# Antibody Recognition of an Acidic Helical Face on an Lrp/AsnC Ligand Binding Domain

The target was an Lrp/AsnC ligand binding domain-containing protein from Actinomycetota. The binder was an antibody Fv, with its heavy chain variable domain abbreviated HC and its light chain variable domain LC. Residues are numbered sequentially along each chain.

Target sequence: MIRAFVLINARADRIKALGPELADLEGVVEAHSIAGHIDLVAVVAAPSHEAIADIVTGAISVLDGIEHTETLISFRAYSSAELDAAFDGME

Starting Fv sequence: VH: EVQLVESGGGLVQPGGSLKLSCAASGFIFSLMKVHWVRQASGKGLEWVGRIRGEANSFATAYAASMRGRLTISRDDSKNTAFLQMNSLKSDDTAMYYCVIRKSPSSDQWGQGTLVTVSS VL: DIVMTQSPLSLSVTPGEPASISCRSSQSLLDNNGTNYLEWYLQKPGQSPQPLIYLASNRVSGVPDRFSGSGSGTDFTLKIIRVEAEDAGTYYCMQSFQDPYTFGQGTRLEIK

Modelled complex:
Amino acid sequence: MIRAFVLINARADRIKALGPELADLEGVVEAHSIAGHIDLVAVVAAPSHEAIADIVTGAISVLDGIEHTETLISFRAYSSAELDAAFDGME
Amino acid sequence: EVQLVESGGGLVQPGGSLKLSCAASGFIFSLMKVHWVRQASGKGLEWVGRIRGEANSFATAYAASMRGRLTISRDDSKNTAFLQMNSLKSDDTAMYYCVIRKSPSSDQWGQGTLVTVSS
Amino acid sequence: DIVMTQSPLSLSVTPGEPASISCRSSQSLLDNNGTNYLEWYLQKPGQSPQPLIYLASNRVSGVPDRFSGSGSGTDFTLKIIRVEAEDAGTYYCMQSFQDPYTFGQGTRLEIK
């Protein structure tokens, strides 16, 4: 699985509804409302870079109120050994 | 142009099996959840189940009353979802709708395919 | 399973008059982020259901603004400000808070 972080700016009147809409999209693991210049962040997980592109352009960017997106593709994830063991055990 | 076409309905005897199809066009099918919803004649709507996309490992969920008798599957290369129904009973007689859902703000319903379970 | 209860089950309305349909759930549909997972559908005679409202209060694209949804937790309302002849049909609420998704029993709206 490849991970990406999609940074989102949206119309202020849409942010409350966009959170749950983003979180429900196929390949979106979670969505966050952010304090600061970025309004929302969607955490995306997909089997290929092409699948990430489809999610961003075909699912995220087409939602009403999305004004701008920037996609940060993760090359490598780091976590503690204790945290890794806990997540593996939970699945 | 966006379209959903259900097929595979018909008359079947109690205890029989039937496989329904839902063919989609005008969508990026891999981004869609596919739901099945049924409606007996003159009755309300009943959610049957759902299949998610490849990004969520094609995870399925079913209504409790339908578990063990139904299998929802999909072939993304053909933009088609399926509902395999086994051990059919007379109270399974209904119109079966395919519902393509990207997010809560976007639902597309097919016209339905009729399943009649009768001897 | 979450039981969804609609009232009234039937109503008859003169064109231009308002209509109001209630939906109650057997448990809260409100998550920790303040989101209500409640949807409204209209099934016109001889047609498949069409979506009207999602997340309790958001109109689906193309739905006239005479339709509005409100409520939170266990109590939800669909309102039509001025009913038109094309609004005839059966209205369903549905919860998408947890599996299995469940519908209300429906409210038939007839136009005089």

Every structure and outcome below is a model's computed view of the interface; nothing was measured in a laboratory.

## The site

The epitope combined helical residues (Asp13 to Asp24 and Asp54 to Val62) with loops around Leu25 to Gly27, Pro47 and Leu63 to Asp64. Acidic side chains, chiefly Glu21, Asp24, Glu26 and Asp54, lay beside small or apolar ones such as Pro20, Ile55 and Ala59.

In the starting model, HC Lys33 (CDR-H1) formed salt bridges with target Asp24 and Glu26, and HC Arg52 (CDR-H2) formed another with Glu26. HC Leu31 packed on Asp54, Ile55 and Gly58. In CDR-H3, HC Lys102 reached the Gly58 backbone and HC Ser105 hydrogen-bonded to Glu21. On the light chain, Tyr54 (framework) engaged Arg14 and Glu21, while Leu55 (CDR-L2) covered Pro20.

## Step 1: HC Ala55Leu and HC Asp107Gln

This pair outperformed the starting design in silico and became the parent sequence. In CDR-H2, HC Ala55 had only grazed the target; Leu55 packed on Gly27, Ala46, Pro47 and Ile55. HC residue 107, in CDR-H3, had no steady contact before or after. The larger apolar side chain probably suited this apolar patch, although the two substitutions were not separated.

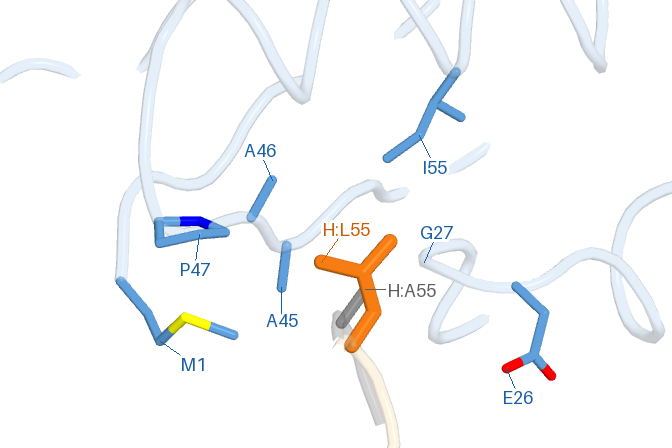
HC Ala55Leu, with the old side chain in gray, the new one in orange and target residues including Gly27, Pro47 and Ile55 in blue. In every panel, a dashed line is a polar contact in that particular model; a bond that most other predictions lack is treated as absent in the text.

## Step 2: HC Gly53Ala, HC Ser103His and LC Tyr54Lys

The triple substitution underperformed by a wide margin in silico, and the parent sequence stood. Previously, the backbone of HC Gly53 (CDR-H2) hydrogen-bonded to Glu26, HC Ser103 (CDR-H3) lay lightly against the target, and LC Tyr54 engaged Arg14 and Glu21. The model gave no reliable placement for the replacements, so the contacts cannot explain the loss or assign it to one residue.

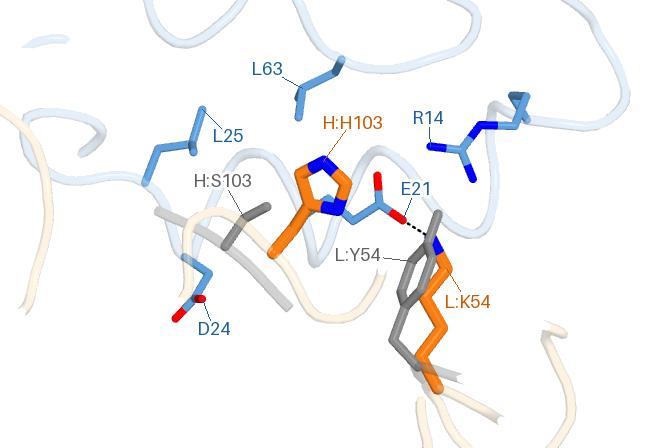
HC Ser103His and LC Tyr54Lys near target Arg14, Glu21, Asp24, Leu25 and Leu63.

## Step 3: LC Tyr54Phe

Alone, this substitution performed on a par with the parent sequence in silico and was not carried forward. Phe54 kept its packing on Glu21 but lost the hydrogen bonds to Arg14 and Glu21. HC Ile28 and HC Leu31 both gained packing on Asp54. The tyrosine hydroxyl therefore seemed dispensable in the prediction.

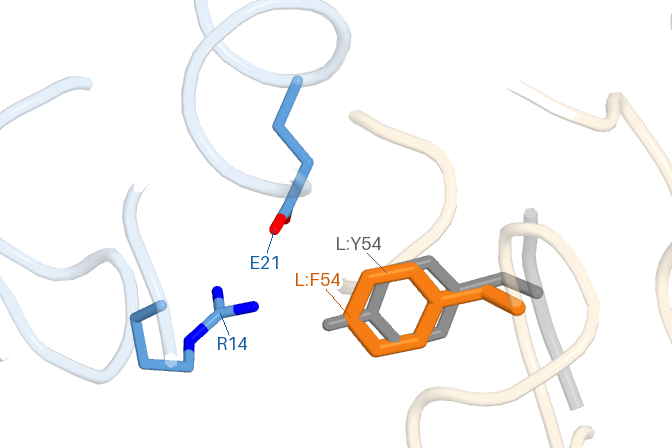
LC Tyr54Phe beside target Arg14 and Glu21.

## Step 4: HC Asn56His and LC Leu55His

Together these substitutions underperformed heavily in silico, leaving the parent sequence unchanged. In CDR-H2, HC Asn56 had hydrogen-bonded to Glu26, whereas His56 only packed against it. In CDR-L2, LC Leu55 had covered Ala17 and Pro20; His55 kept only Pro20. A more polar ring was probably a poorer match for that apolar pair, but the two effects cannot be divided.

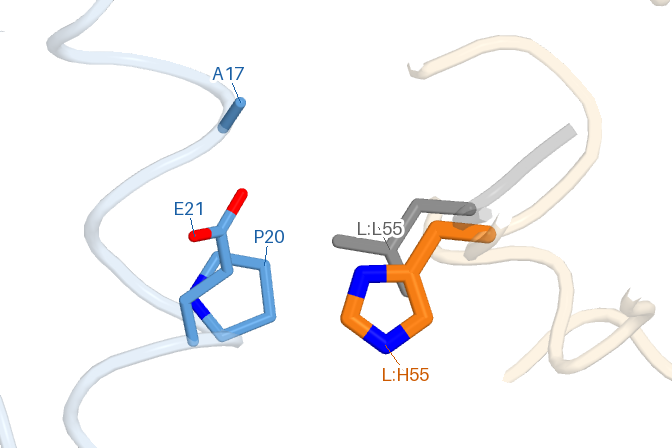
LC Leu55His against target Ala17, Pro20 and Glu21.

## Step 5: HC Ser103Phe

This single substitution in CDR-H3 fell far below the parent sequence in silico and was set aside. Ser103 had made only light contact, while Phe103 packed on Leu25, Val62 and Leu63. Yet HC Lys33 lost its salt bridge with Glu26, and HC Lys102 lost both its hydrogen bond to the Gly58 backbone and its packing on Ala59. The bulky ring probably gained apolar contact at its neighbors' expense.

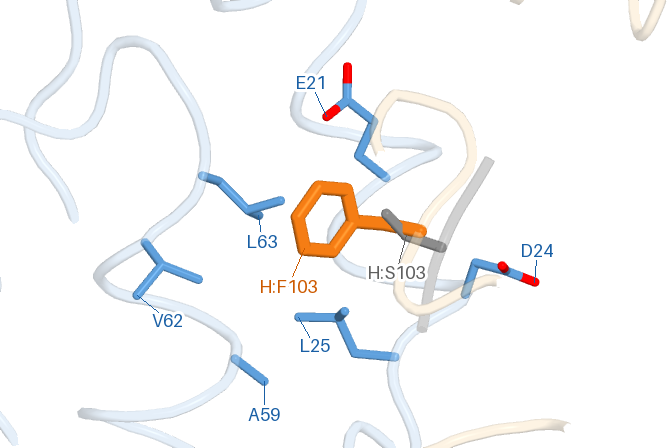
HC Ser103Phe among target Leu25, Ala59, Val62 and Leu63.

## Step 6: HC Pro104Leu

This lone CDR-H3 substitution outperformed the parent sequence in silico and was carried forward. Pro104 had packed on Asp24 alone; Leu104 packed on Pro20, Glu21 and Asp24, and its backbone hydrogen-bonded to Asp24. The longer side chain probably covered more surface, outweighing the loss of HC Lys102 packing on Ala59.

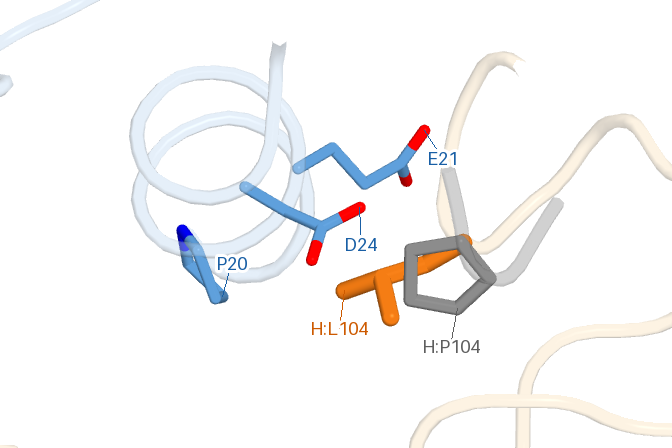
HC Pro104Leu over target Pro20, Glu21 and Asp24.

## Step 7: HC Ser57Asn and HC Lys102Leu

The pair matched the parent sequence in silico, which was retained. HC residue 57, in CDR-H2, had no steady target contact in either form. In CDR-H3, Lys102 gave up its hydrogen bond to the Gly58 backbone, and Leu102 packed on Ala59 instead. One polar contact was exchanged for one apolar contact, which plausibly balanced out.

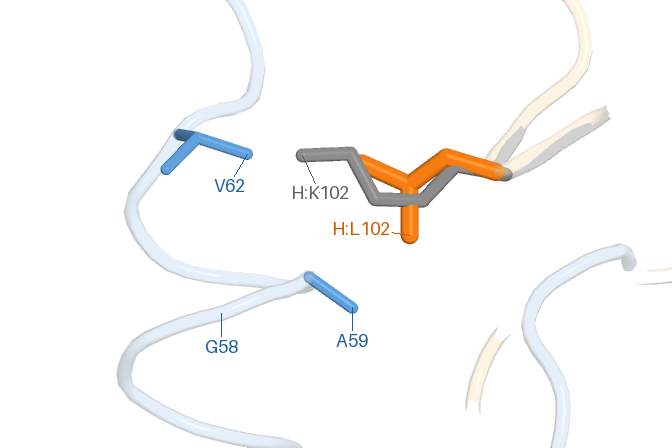
HC Lys102Leu near target Gly58, Ala59 and Val62.

## Step 8: HC Leu31Arg, HC Arg52Lys and HC Ser105Glu

This combination underperformed severely in silico, and the parent sequence remained. HC Leu31 had packed on Ile55 and Gly58, but Arg31 made only glancing contacts. Lys52 lost the salt bridge that Arg52 had held with Glu26. Glu105 replaced a hydrogen bond to Glu21 with a neighboring like charge, a probable source of repulsion, though its share of the loss is unknown.

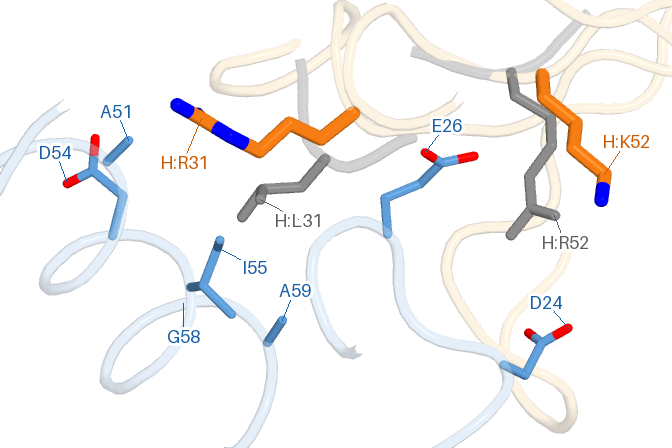
HC Leu31Arg and HC Arg52Lys near target Glu26, Asp54, Ile55 and Gly58.

## Step 9: HC Lys33Ser and HC Ser105Asp

The double substitution was far weaker than the parent sequence in silico and was not kept. HC Lys33 had bridged Asp24 and Glu26 and hydrogen-bonded to the Asp24 backbone; Ser33 retained only a hydrogen bond to Glu26. Asp105 merely grazed Glu21. Removing a positive charge and adding a negative one probably suited this acidic surface poorly.

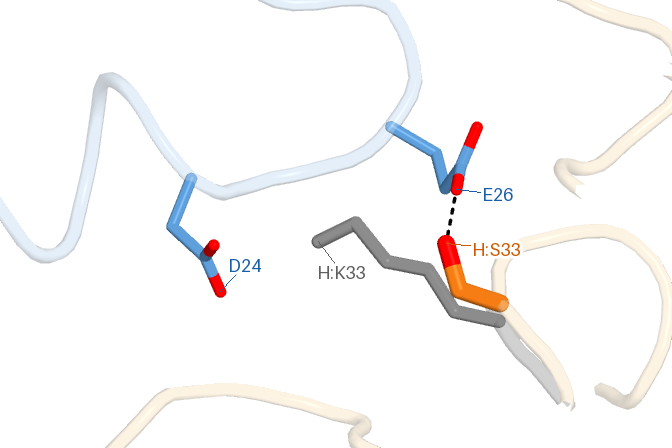
HC Lys33Ser facing target Asp24 and Glu26.

## Step 10: HC Leu31Arg, HC Arg52Tyr and HC Ser103Val

These three substitutions also underperformed greatly in silico, so the parent sequence held. Arg31 packed on Asp54 but gave up Ile55 and Gly58. Tyr52 lost the Glu26 salt bridge, as an uncharged side chain must. Val103 gained packing on Leu25 and Leu63, while HC Lys102 lost its Gly58 hydrogen bond. The new apolar contacts did not rescue the combination.

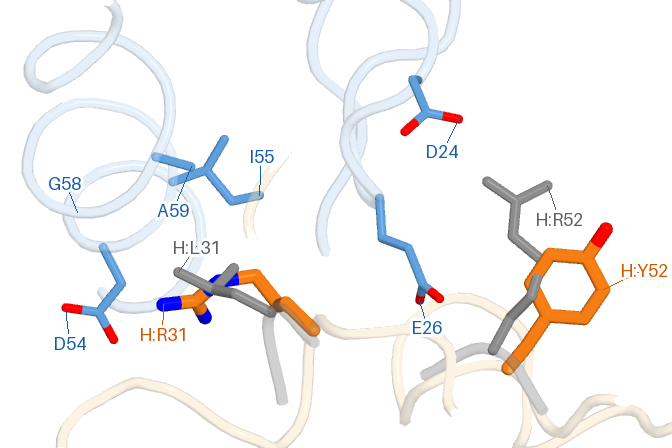
HC Leu31Arg and HC Arg52Tyr around target Glu26, Asp54, Ile55 and Gly58.

## Step 11: HC Ser105His and LC Leu55Met

The pair fell well short of the parent sequence in silico and was discarded. His105 lost the hydrogen bond to Glu21 and packed on Leu63. LC Met55 preserved the packing on Ala17 and Pro20, but nearby LC Asn58 (CDR-L2) lost its hydrogen bond to Arg14. The lost polar contacts may have mattered, but neither substitution was tested alone.

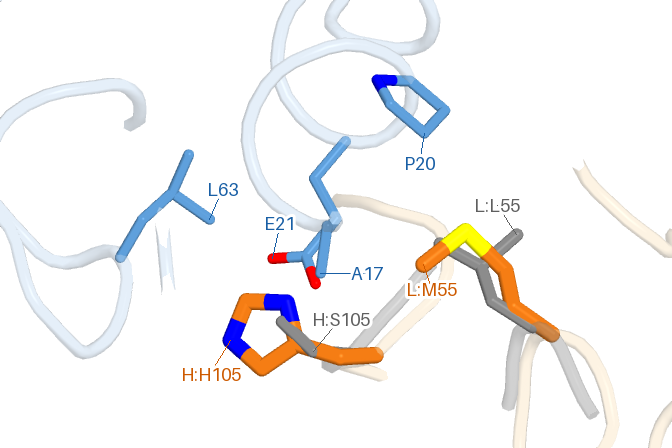
LC Leu55Met and HC Ser105His near target Ala17, Pro20, Glu21 and Leu63.

## Step 12: HC Arg52Tyr, HC Ser105Asn and LC Gly34Asn

This set underperformed in silico, though less drastically, and the parent sequence stayed in place. Tyr52 packed on Glu26 without a salt bridge, and Asn105 only grazed Arg14, Glu21 and Asp64. LC residue 34, in CDR-L1, went from slight contact to none. Loss of charge pairing at HC 52 is a plausible contributor.

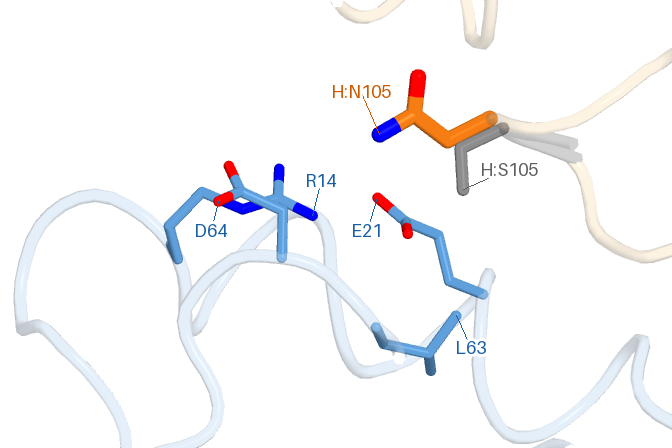
HC Ser105Asn near target Arg14, Glu21, Leu63 and Asp64.

## Step 13: HC Lys102Leu, HC Leu104Pro and LC Tyr54Ile

The trio outperformed the parent sequence in silico and replaced it. Leu102 packed on Leu25 and Ala59 in place of the lysine's hydrogen bond to the Gly58 backbone. Pro104, a return to the starting residue, and LC Ile54 each made only light contact. Elsewhere, HC Ser103 gained a hydrogen bond to Glu21, and HC Asn56 gained both a hydrogen bond to and packing on Glu26. Better apolar matching at HC 102 may have helped, but the gain belongs to the set.

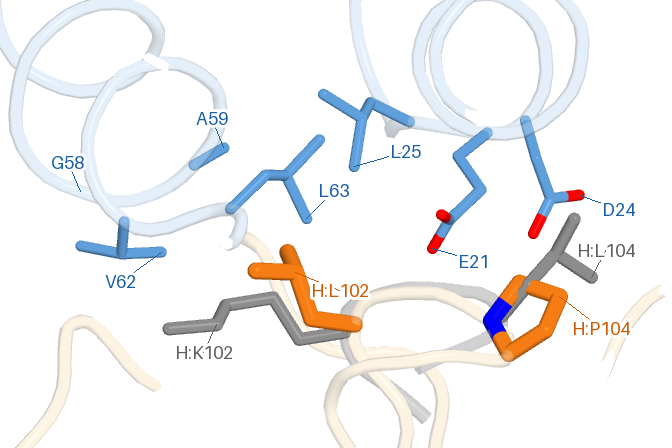
HC Lys102Leu and HC Leu104Pro near target Glu21, Asp24, Leu25 and Ala59.

## Step 14: HC Leu31Val, HC Leu55Ile and HC Ser103Phe

This combination underperformed markedly in silico and was dropped. Val31 lost Gly58, and Ile55 exchanged Pro47 for Gly27. Phe103 packed on Leu25, Val62 and Leu63 but forfeited serine's hydrogen bond to Glu21. Its bulk was a likely liability, consistent with its earlier result alone, though the other changes may have contributed.

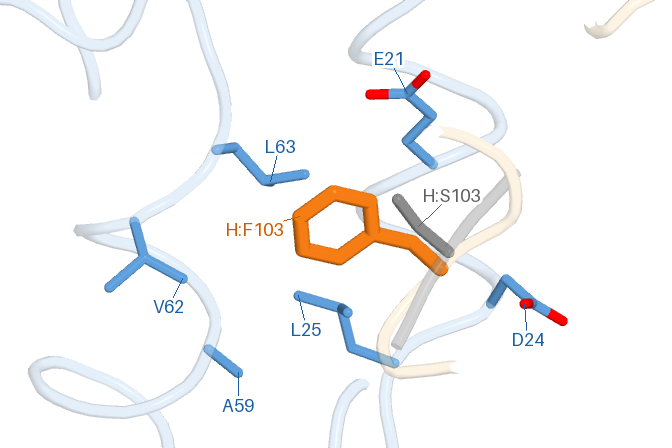
HC Ser103Phe near target Glu21, Leu25, Val62 and Leu63.

## Step 15: HC Ile28Phe, HC Leu31Ser and HC Pro104Met

The triple substitution performed far worse than the parent sequence in silico and was rejected. Phe28 (CDR-H1) retained packing on Asp54 and Gly58, and Met104 packed on Asp24. Ser31, however, lost leucine's contacts with Asp54, Ile55 and Gly58. That small polar side chain probably left apolar surface uncovered, but its effect cannot be isolated from the other two.

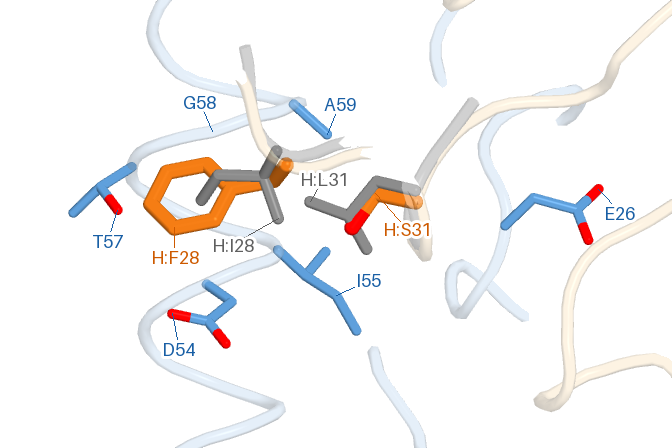
HC Ile28Phe and HC Leu31Ser near target Glu26, Asp54, Ile55 and Gly58.

## The final design

The Step 13 sequence remained the overall best, far outperforming the starting design in silico. It carried HC Ala55Leu, Lys102Leu and Asp107Gln, with LC Tyr54Ile.

Final Fv sequence: VH: EVQLVESGGGLVQPGGSLKLSCAASGFIFSLMKVHWVRQASGKGLEWVGRIRGELNSFATAYAASMRGRLTISRDDSKNTAFLQMNSLKSDDTAMYYCVIRLSPSSQQWGQGTLVTVSS VL: DIVMTQSPLSLSVTPGEPASISCRSSQSLLDNNGTNYLEWYLQKPGQSPQPLIILASNRVSGVPDRFSGSGSGTDFTLKIIRVEAEDAGTYYCMQSFQDPYTFGQGTRLEIK

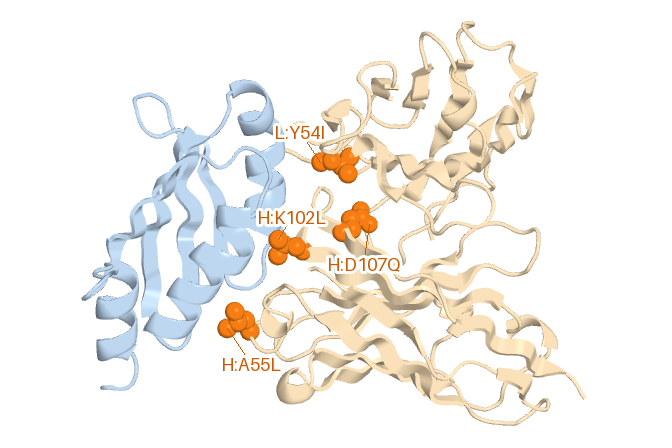
The final complex, with the target in pale blue, the binder in pale orange and the side chains that differ from the start as orange spheres.

## What this target wants from a binder

The predictions favor positive charge opposite Asp24 and Glu26, supplied by HC Lys33 and Arg52. Every set that replaced either residue lost ground, although none tested it alone. They also favor leucine at HC 31, over Ile55 and Gly58, and at HC 55, against Pro47 and Ile55; the evidence at both positions comes from combined substitutions.

Near Glu21, small polar serines at HC 103 and 105 fit best. Phenylalanine at HC 103 was costly even alone, while acids at HC 105 appeared only in losing sets and are best avoided. HC Asn56 and the backbone of HC Gly53 complete the polar contacts with Glu26.

Leucine at HC 102 was neutral in one set and part of a gain in another. HC 104 depended on context: leucine helped alone, yet proline returned within a better set. On the light chain, Leu55 suited Ala17 and Pro20, while position 54 tolerated phenylalanine and accepted isoleucine within a successful set. Overall, the predictions favor modest apolar side chains over the apolar patches, positive charge or small polar groups beside the acids, and no added bulk at HC 103.